Researcher: The binder, an antibody Fv, covers a helical patch and the neighbouring strands and loops of a bacterial enzyme from the catechol 2,3-dioxygenase-like lactoylglutathione lyase family.

The target sequence is MPLDHIVTFLLTQNPDAATRFYRDMLGFTFVRDDGFALVFDLHGTPLRIGKVPSHTPAQNTVLGWEVSDMKAVVAELSAKGVAFERYPNMGQDEQGICTFPTGDKVAWFKDPDGNVLSLSQHAAV

The starting Fv is VH: EVQLQQSGAELVKPGASVKLSCTASGFDITTYDMHWVKQRPEQGLEWIGRILTKKGWTRYDPKFQGKATITADTSSNSAYLQVSSLTSEDTAVYYCARVDYSDSDDYYWGQGTSVTVSS VL: DIQMTQTTSSLSASLGDRVTISCRASQDIKIFLNWYQQKPDGTVKLLIYYTSILQSGVPSRFSGSGSGTDYSLTISNLEQEDVATYFCQQEKSDVKTFGGGTKLEIK

Co-folded model of the target and the binder:
Amino acid sequence: MPLDHIVTFLLTQNPDAATRFYRDMLGFTFVRDDGFALVFDLHGTPLRIGKVPSHTPAQNTVLGWEVSDMKAVVAELSAKGVAFERYPNMGQDEQGICTFPTGDKVAWFKDPDGNVLSLSQHAAV
Amino acid sequence: EVQLQQSGAELVKPGASVKLSCTASGFDITTYDMHWVKQRPEQGLEWIGRILTKKGWTRYDPKFQGKATITADTSSNSAYLQVSSLTSEDTAVYYCARVDYSDSDDYYWGQGTSVTVSS
Amino acid sequence: DIQMTQTTSSLSASLGDRVTISCRASQDIKIFLNWYQQKPDGTVKLLIYYTSILQSGVPSRFSGSGSGTDYSLTISNLEQEDVATYFCQQEKSDVKTFGGGTKLEIK
Repeated sequence: MPLDHIVTFLLTQNPDAATRFYRDMLGFTFVRDDGFALVFDLHGTPLRIGKVPSHTPAQNTVLGWEVSDMKAVVAELSAKGVAFERYPNMGQDEQGICTFPTGDKVAWFKDPDGNVLSLSQHAAV
Repeated sequence: EVQLQQSGAELVKPGASVKLSCTASGFDITTYDMHWVKQRPEQGLEWIGRILTKKGWTRYDPKFQGKATITADTSSNSAYLQVSSLTSEDTAVYYCARVDYSDSDDYYWGQGTSVTVSS
Repeated sequence: DIQMTQTTSSLSASLGDRVTISCRASQDIKIFLNWYQQKPDGTVKLLIYYTSILQSGVPSRFSGSGSGTDYSLTISNLEQEDVATYFCQQEKSDVKTFGGGTKLEIK
């Protein structure tokens, strides 16, 4: 079965803010608005953010990125004004970084539509 | 050259409706979302709403829900704003604007249409 | 709705001055704040988006700052072409709202 390449999907009811967030704050390449969706290139993986009249975001992570330096990325996004999410009993530090017993790290934030996003750093092997 | 050309000034009576036009040149209106903004004399700007032109989906400020109607017509390459049940509070300049996501630019504004509601 | 307040409706300043225009939101807008300039001829132009990012072609004498509910626009080395009304606008919500504007004049 030739499922050649993955495509990622989100929804927005606020296309102006979503575009500035993914293009300017996160630094992804804007490809086009095709009238149905805002299309971004996530370092070779397409993201389609469907434009809808209203959107209720899920409570779970819907898109995430692997990072090589969690502290540096969290610091950069925080300096831009991103407020990292805090959850009860996750053992998060002052930056909002959760470190698991394996050494893996995770942090969560939201886009303007309230879509939950995450950063992950895997422990060195 | 990218332009938004708005229809001419309107003098209308209370209780009537007015339909303002905003015609795109230099681009296809279906590739852009269109916004409408109101500015009363000596007042600030008020966002009325927007239309996702490809599907015709609208979103309004609650203050304008039922008062304003935004439409688009791809064959004329135009967006429209209808304001109903006119009162003196509807006397304003009405701007259309397109959103451009392809670079760091933001909104391209039309020149505005003056609407005067007088008895 | 998120209400935006600009308490100063007009300012008078001299060429070369540094001026600061304030804007307050009725709730935390998470840096999703823009600044627009409206020239006396009615032309409206985006200056700054997301609190502090200058729009392409905007002179570096314009700068923005703020967080939470409190935001400001600073114009350094004021020039004659800066005569305009300045509006803040939030886009934290998909229902946009503007401040009442601050009119800047040269003495």

How should I read the results?

Modeller: Every structure and effect on binding here is computed, not measured. Numbering is sequential along each chain, with H: and L: marking heavy and light residues; unprefixed residues are the target's. Each candidate is compared with the template, the best design so far.

Researcher: What does Y to K at position L:50, in CDR-L2, do?

Modeller: Predicted affinity is far lower. The tyrosine lies against R20, F21 and M25 and hydrogen-bonds to the A17 backbone. Lysine yields no reliable pose, perhaps because it brings positive charge beside R20 and a greasy patch.

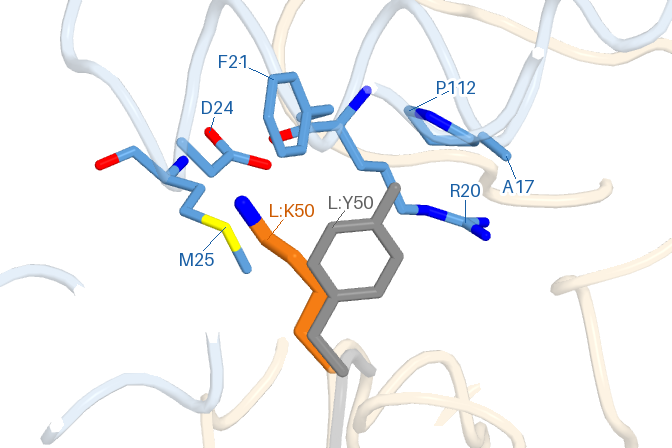
Y to K at L:50, overlaid on the template's pose near R20, F21 and M25, with the old side chain gray, the new orange and target residues blue. Throughout, dashed lines are the polar contacts of just the one model drawn; the description keeps to bonds found in a majority of the models.

Researcher: And S to L at position H:102, in CDR-H3?

Modeller: It ranks lower. Serine rests on F30, whereas leucine leaves the pose uncertain. A larger nonpolar group may not suit this spot.

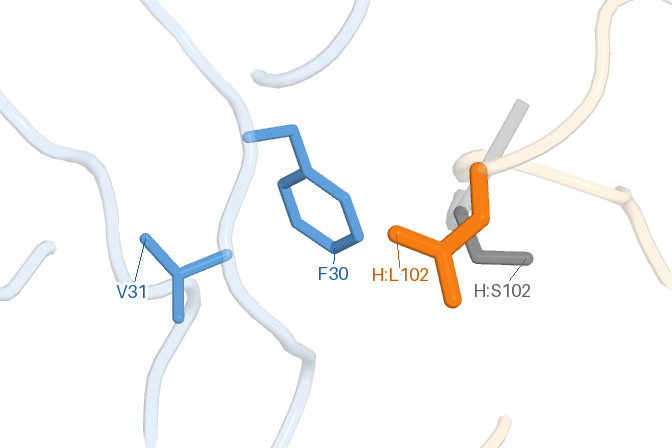
S to L at H:102, beside F30 and V31.

Researcher: What about L to W at position H:52 with K to N at H:55, in CDR-H2?

Modeller: The pair is predicted to be beneficial and becomes the template. Leucine reaches only K51, while tryptophan's broad ring also covers V52 and P53. H:55 lets go of F36, and H:R50 gains a salt bridge with D16. The wider packing plausibly helps, though neither mutation is tested alone.

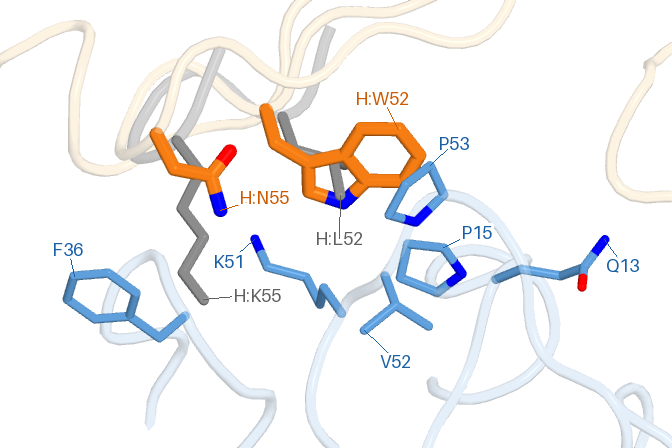
L to W at H:52 and K to N at H:55, with F36, K51, V52 and P53.

Researcher: Suppose we combine W to A at position H:52, Y to P at L:50 and E to A at L:91.

Modeller: That underperforms in silico. H:A52 loses the tryptophan's packing, L:P50 only grazes R20, and L:A91 gives up a salt bridge with R20. Any of these losses could contribute.

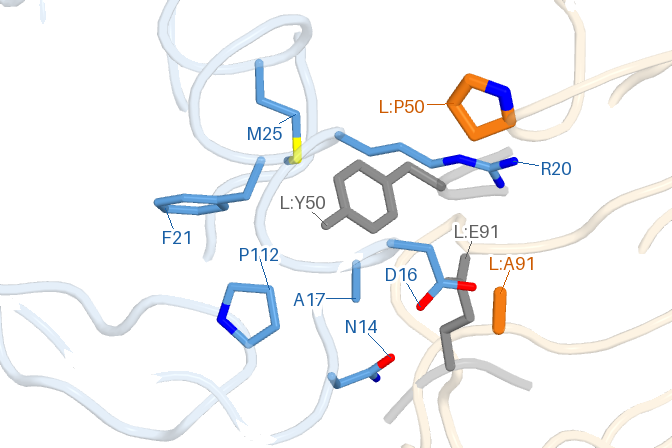
E to A at L:91 and Y to P at L:50, near A17, R20, F21 and M25.

Researcher: How about D to R at position H:33, in CDR-H1, with V to R at H:99, in CDR-H3?

Modeller: This is computed to be strongly unfavorable, and no dependable pose emerges. H:D33 pairs with K51, and H:V99 just brushes D16. Reversing the charge facing K51 may hurt, as may crowding from two arginines.

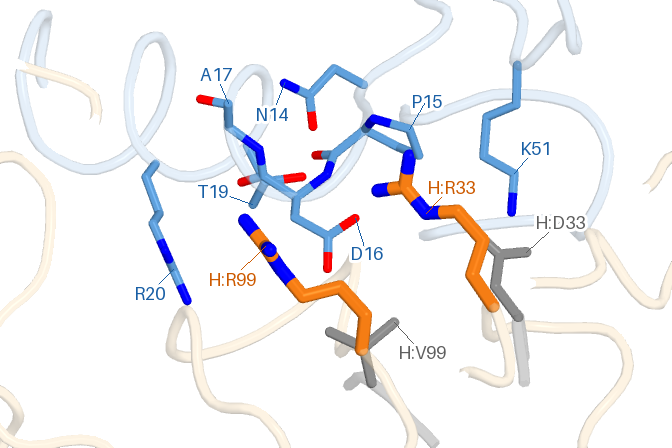
D to R at H:33 and V to R at H:99, overlaid on the template's pose near D16 and K51.

Researcher: What follows from I to K at position L:31, I to L at L:53 and K to Q at L:92?

Modeller: Predicted affinity is much higher, making this the template. L:31 loses its contact with G81, but L:53 now packs against D24, and L:92 goes from skimming N14 to a backbone hydrogen bond with it. Elsewhere, L:F32 gains A17 and R20. The light chain may be seated better, but no single mutation can take the credit.

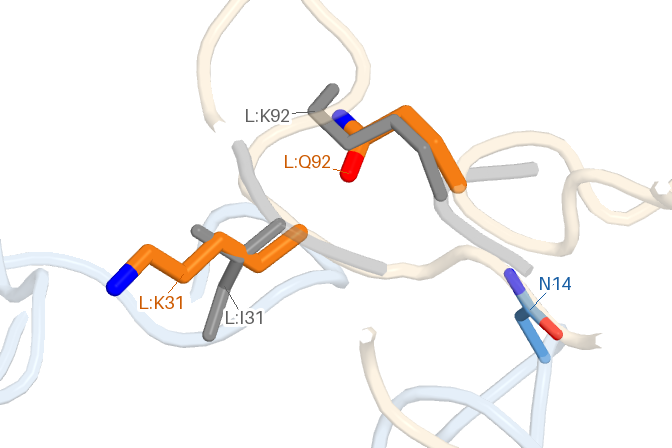
I to K at L:31 and K to Q at L:92 near N14, with the old binder overlaid on the new pose.

Researcher: And N to W at position L:34, in CDR-L1?

Modeller: The candidate ranks far lower. Tryptophan packs against R20, which asparagine hardly reaches, but H:R50 loses P15 and its D16 salt bridge. The bulky ring may displace the heavy chain.

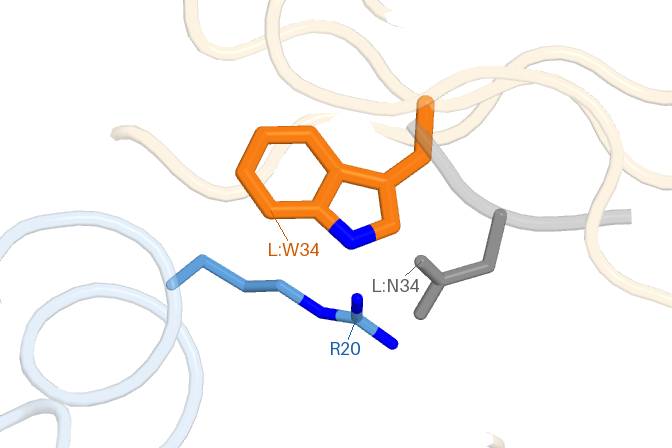
N to W at L:34, beside R20.

Researcher: What of W to Y at position H:52 with Y to F at framework position L:49?

Modeller: Together they are predicted to be strongly deleterious. H:Y52 hydrogen-bonds to the V52 backbone but loses P53, while L:F49 keeps R20 and adds D24. Both H:R50 and H:Y107 lose their bonds to D16, which may matter more than the local changes.

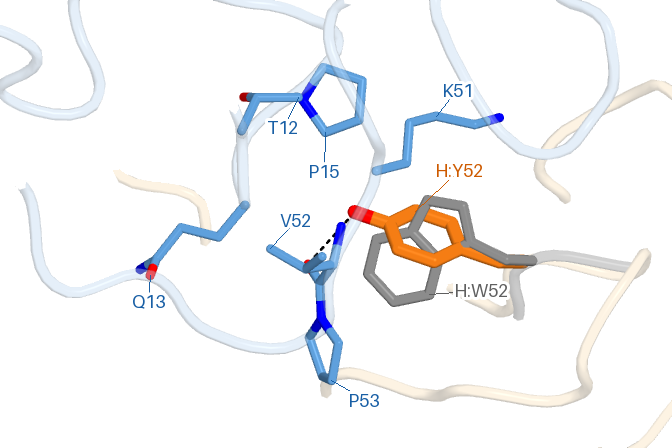
W to Y at H:52, with P15, K51, V52 and P53.

Researcher: How does R to S at position H:59 fare with Y to N at H:101, in CDR-H3?

Modeller: It ranks lower. H:59 gives up only a faint touch on P53. H:Y101 spans P15, D16, T19, F30, D33 and L38, whereas asparagine retains just F30 and L38, so an underfilled site is the likelier cause.

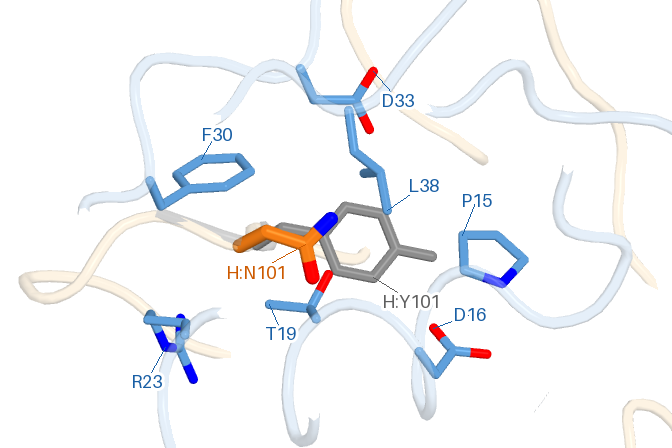
Y to N at H:101, among P15, D16, T19, F30, D33 and L38.

Researcher: And Y to H at position L:49?

Modeller: That is predicted to be neutral. Histidine keeps the R20 packing and adds a hydrogen bond to D24, which may merely replace bonds to water. The template stays.

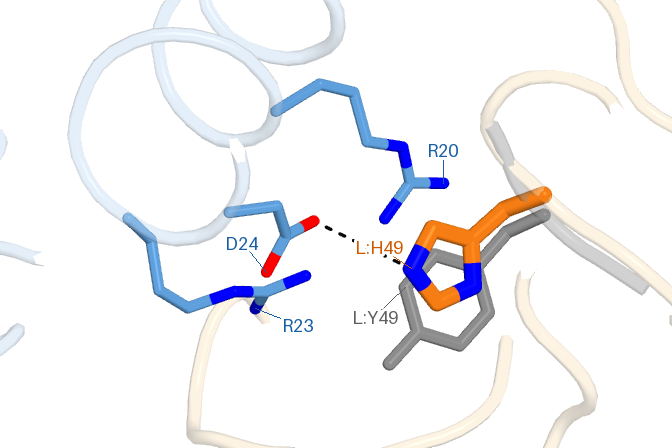
Y to H at L:49, beside R20 and D24.

Researcher: What happens with Y to L at position L:50?

Modeller: It outperforms the template in silico and replaces it. Leucine packs against R20 and M25 just as tyrosine does, and L:F32 now reaches M25 too. A compact nonpolar side chain may let the two share that methionine.

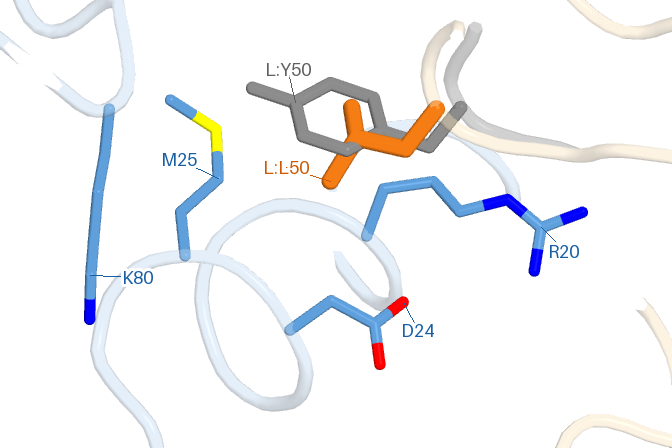
Y to L at L:50, with R20, D24 and M25.

Researcher: And V to I at position H:99?

Modeller: Predicted affinity is about unchanged, so valine stays. The extra carbon makes firmer contact with D16, but L:E91 loses D16 and L:L53 loses D24, perhaps cancelling the gain.

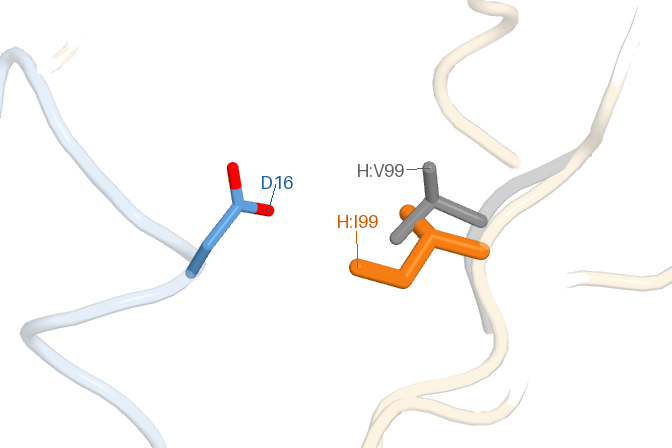
V to I at H:99, beside D16.

Researcher: What about D to F at position H:33 with H to S at H:35, both in CDR-H1?

Modeller: The pair is computed to be highly unfavorable. Phenylalanine lies against P15 and K51 but cannot form the salt bridge, and H:35 loses a marginal contact with D16. H:W52 also slips off V52 and P53, suggesting that the new ring disturbs its neighbour.

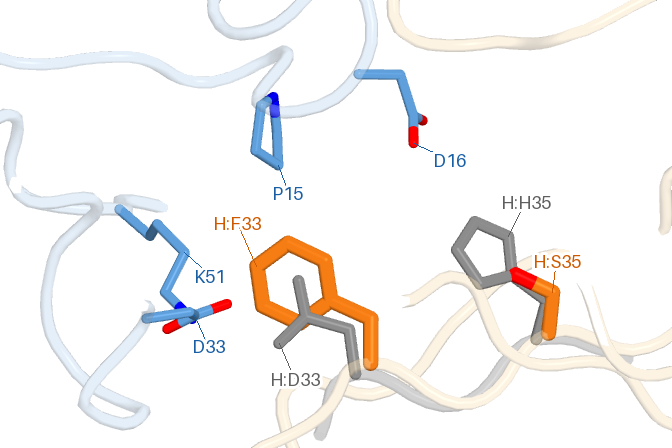
D to F at H:33 and H to S at H:35, with P15, D16, D33 and K51.

Researcher: Consider Y to Q at position H:101, Y to R at L:49 and K to L at L:96.

Modeller: Predicted affinity is lower. Glutamine hydrogen-bonds to D16 and T19 but packs less widely than tyrosine. L:R49 gains a salt bridge with D24, yet sits near the like charges of R20 and R23. L:L96 forfeits the lysine's bonds to N14 and D16. The costs cannot be separated.

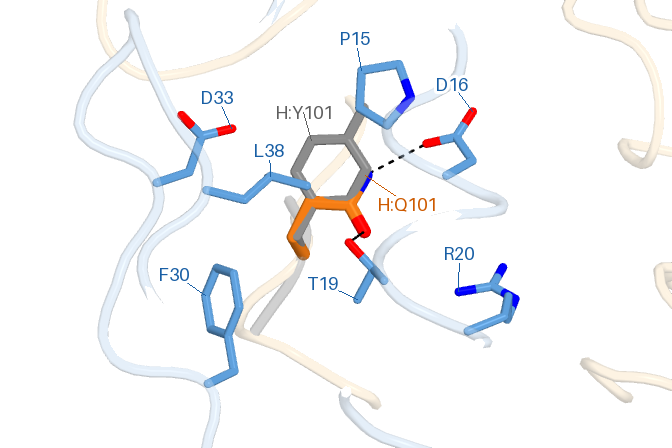
Y to Q at H:101, with D16, T19, F30 and L38.

Researcher: And S to D at position H:102, Y to T at L:49 and L to G at L:53?

Modeller: The combination ranks about level, and the template stays. H:D102 loosens the F30 contact, L:T49 keeps R20, and L:G53 leaves D24. These positions seem forgiving of such changes, unless their effects offset each other.

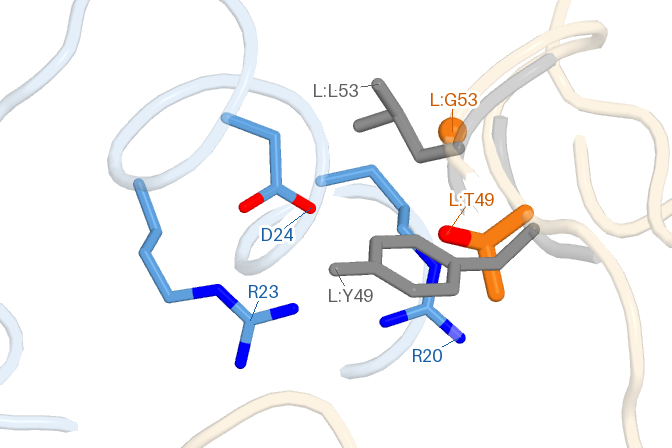
Y to T at L:49 and L to G at L:53, near R20, R23 and D24.

Researcher: What does R to G at position H:50 do with Y to F at H:101?

Modeller: It underperforms in silico. Glycine removes the P15 packing and D16 salt bridge. Phenylalanine, lacking the hydroxyl, makes no hydrogen bond to D16 and trades P15, D33 and L38 for R20 and R23. Losing two polar links to D16 is a plausible cause.

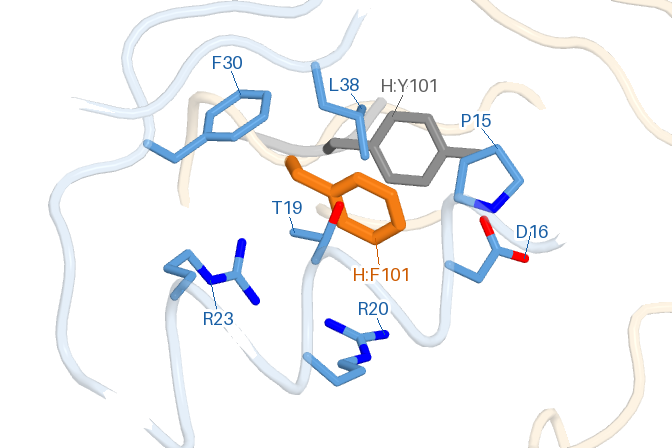
Y to F at H:101, with D16, T19, R20, R23 and F30.

Researcher: Which design comes out best overall?

Modeller: The template carrying H:W52, H:N55, L:K31, L:L50, L:L53 and L:Q92. It ranks far above the start, with a confidently predicted interface.

Its sequence is VH: EVQLQQSGAELVKPGASVKLSCTASGFDITTYDMHWVKQRPEQGLEWIGRIWTKNGWTRYDPKFQGKATITADTSSNSAYLQVSSLTSEDTAVYYCARVDYSDSDDYYWGQGTSVTVSS VL: DIQMTQTTSSLSASLGDRVTISCRASQDIKKFLNWYQQKPDGTVKLLIYLTSLLQSGVPSRFSGSGSGTDYSLTISNLEQEDVATYFCQQEQSDVKTFGGGTKLEIK

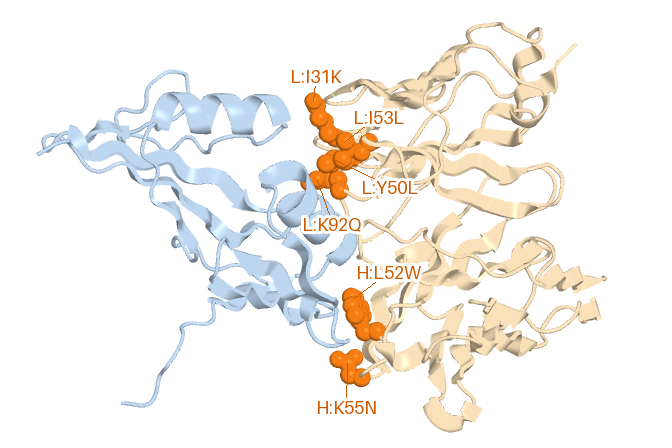
The whole final complex, with the target pale blue, the binder pale orange and side chains that differ from the start as orange spheres.

Researcher: So what does this target want from a binder?

Modeller: The predictions favor broad aromatics in the heavy chain: tyrosine at H:101, reaching from P15 to L38, and tryptophan at H:52, over K51 to P53. They favor complementary charges, with H:R50 and L:K96 at D16, H:D33 at K51 and L:E91 at R20. Most of these preferences are inferred from combined mutations. In the light chain, leucine at L:50 suits R20 and M25 alongside L:F32, while the backbone from L:91 to L:93 holds N14. L:49 accepts some variety.

The predictions argue against lysine at L:50, tryptophan at L:34 and leucine at H:102, and more tentatively against replacing H:D33 or shrinking H:Y101. Above all, they discourage adding a contact at the expense of the polar network around D16.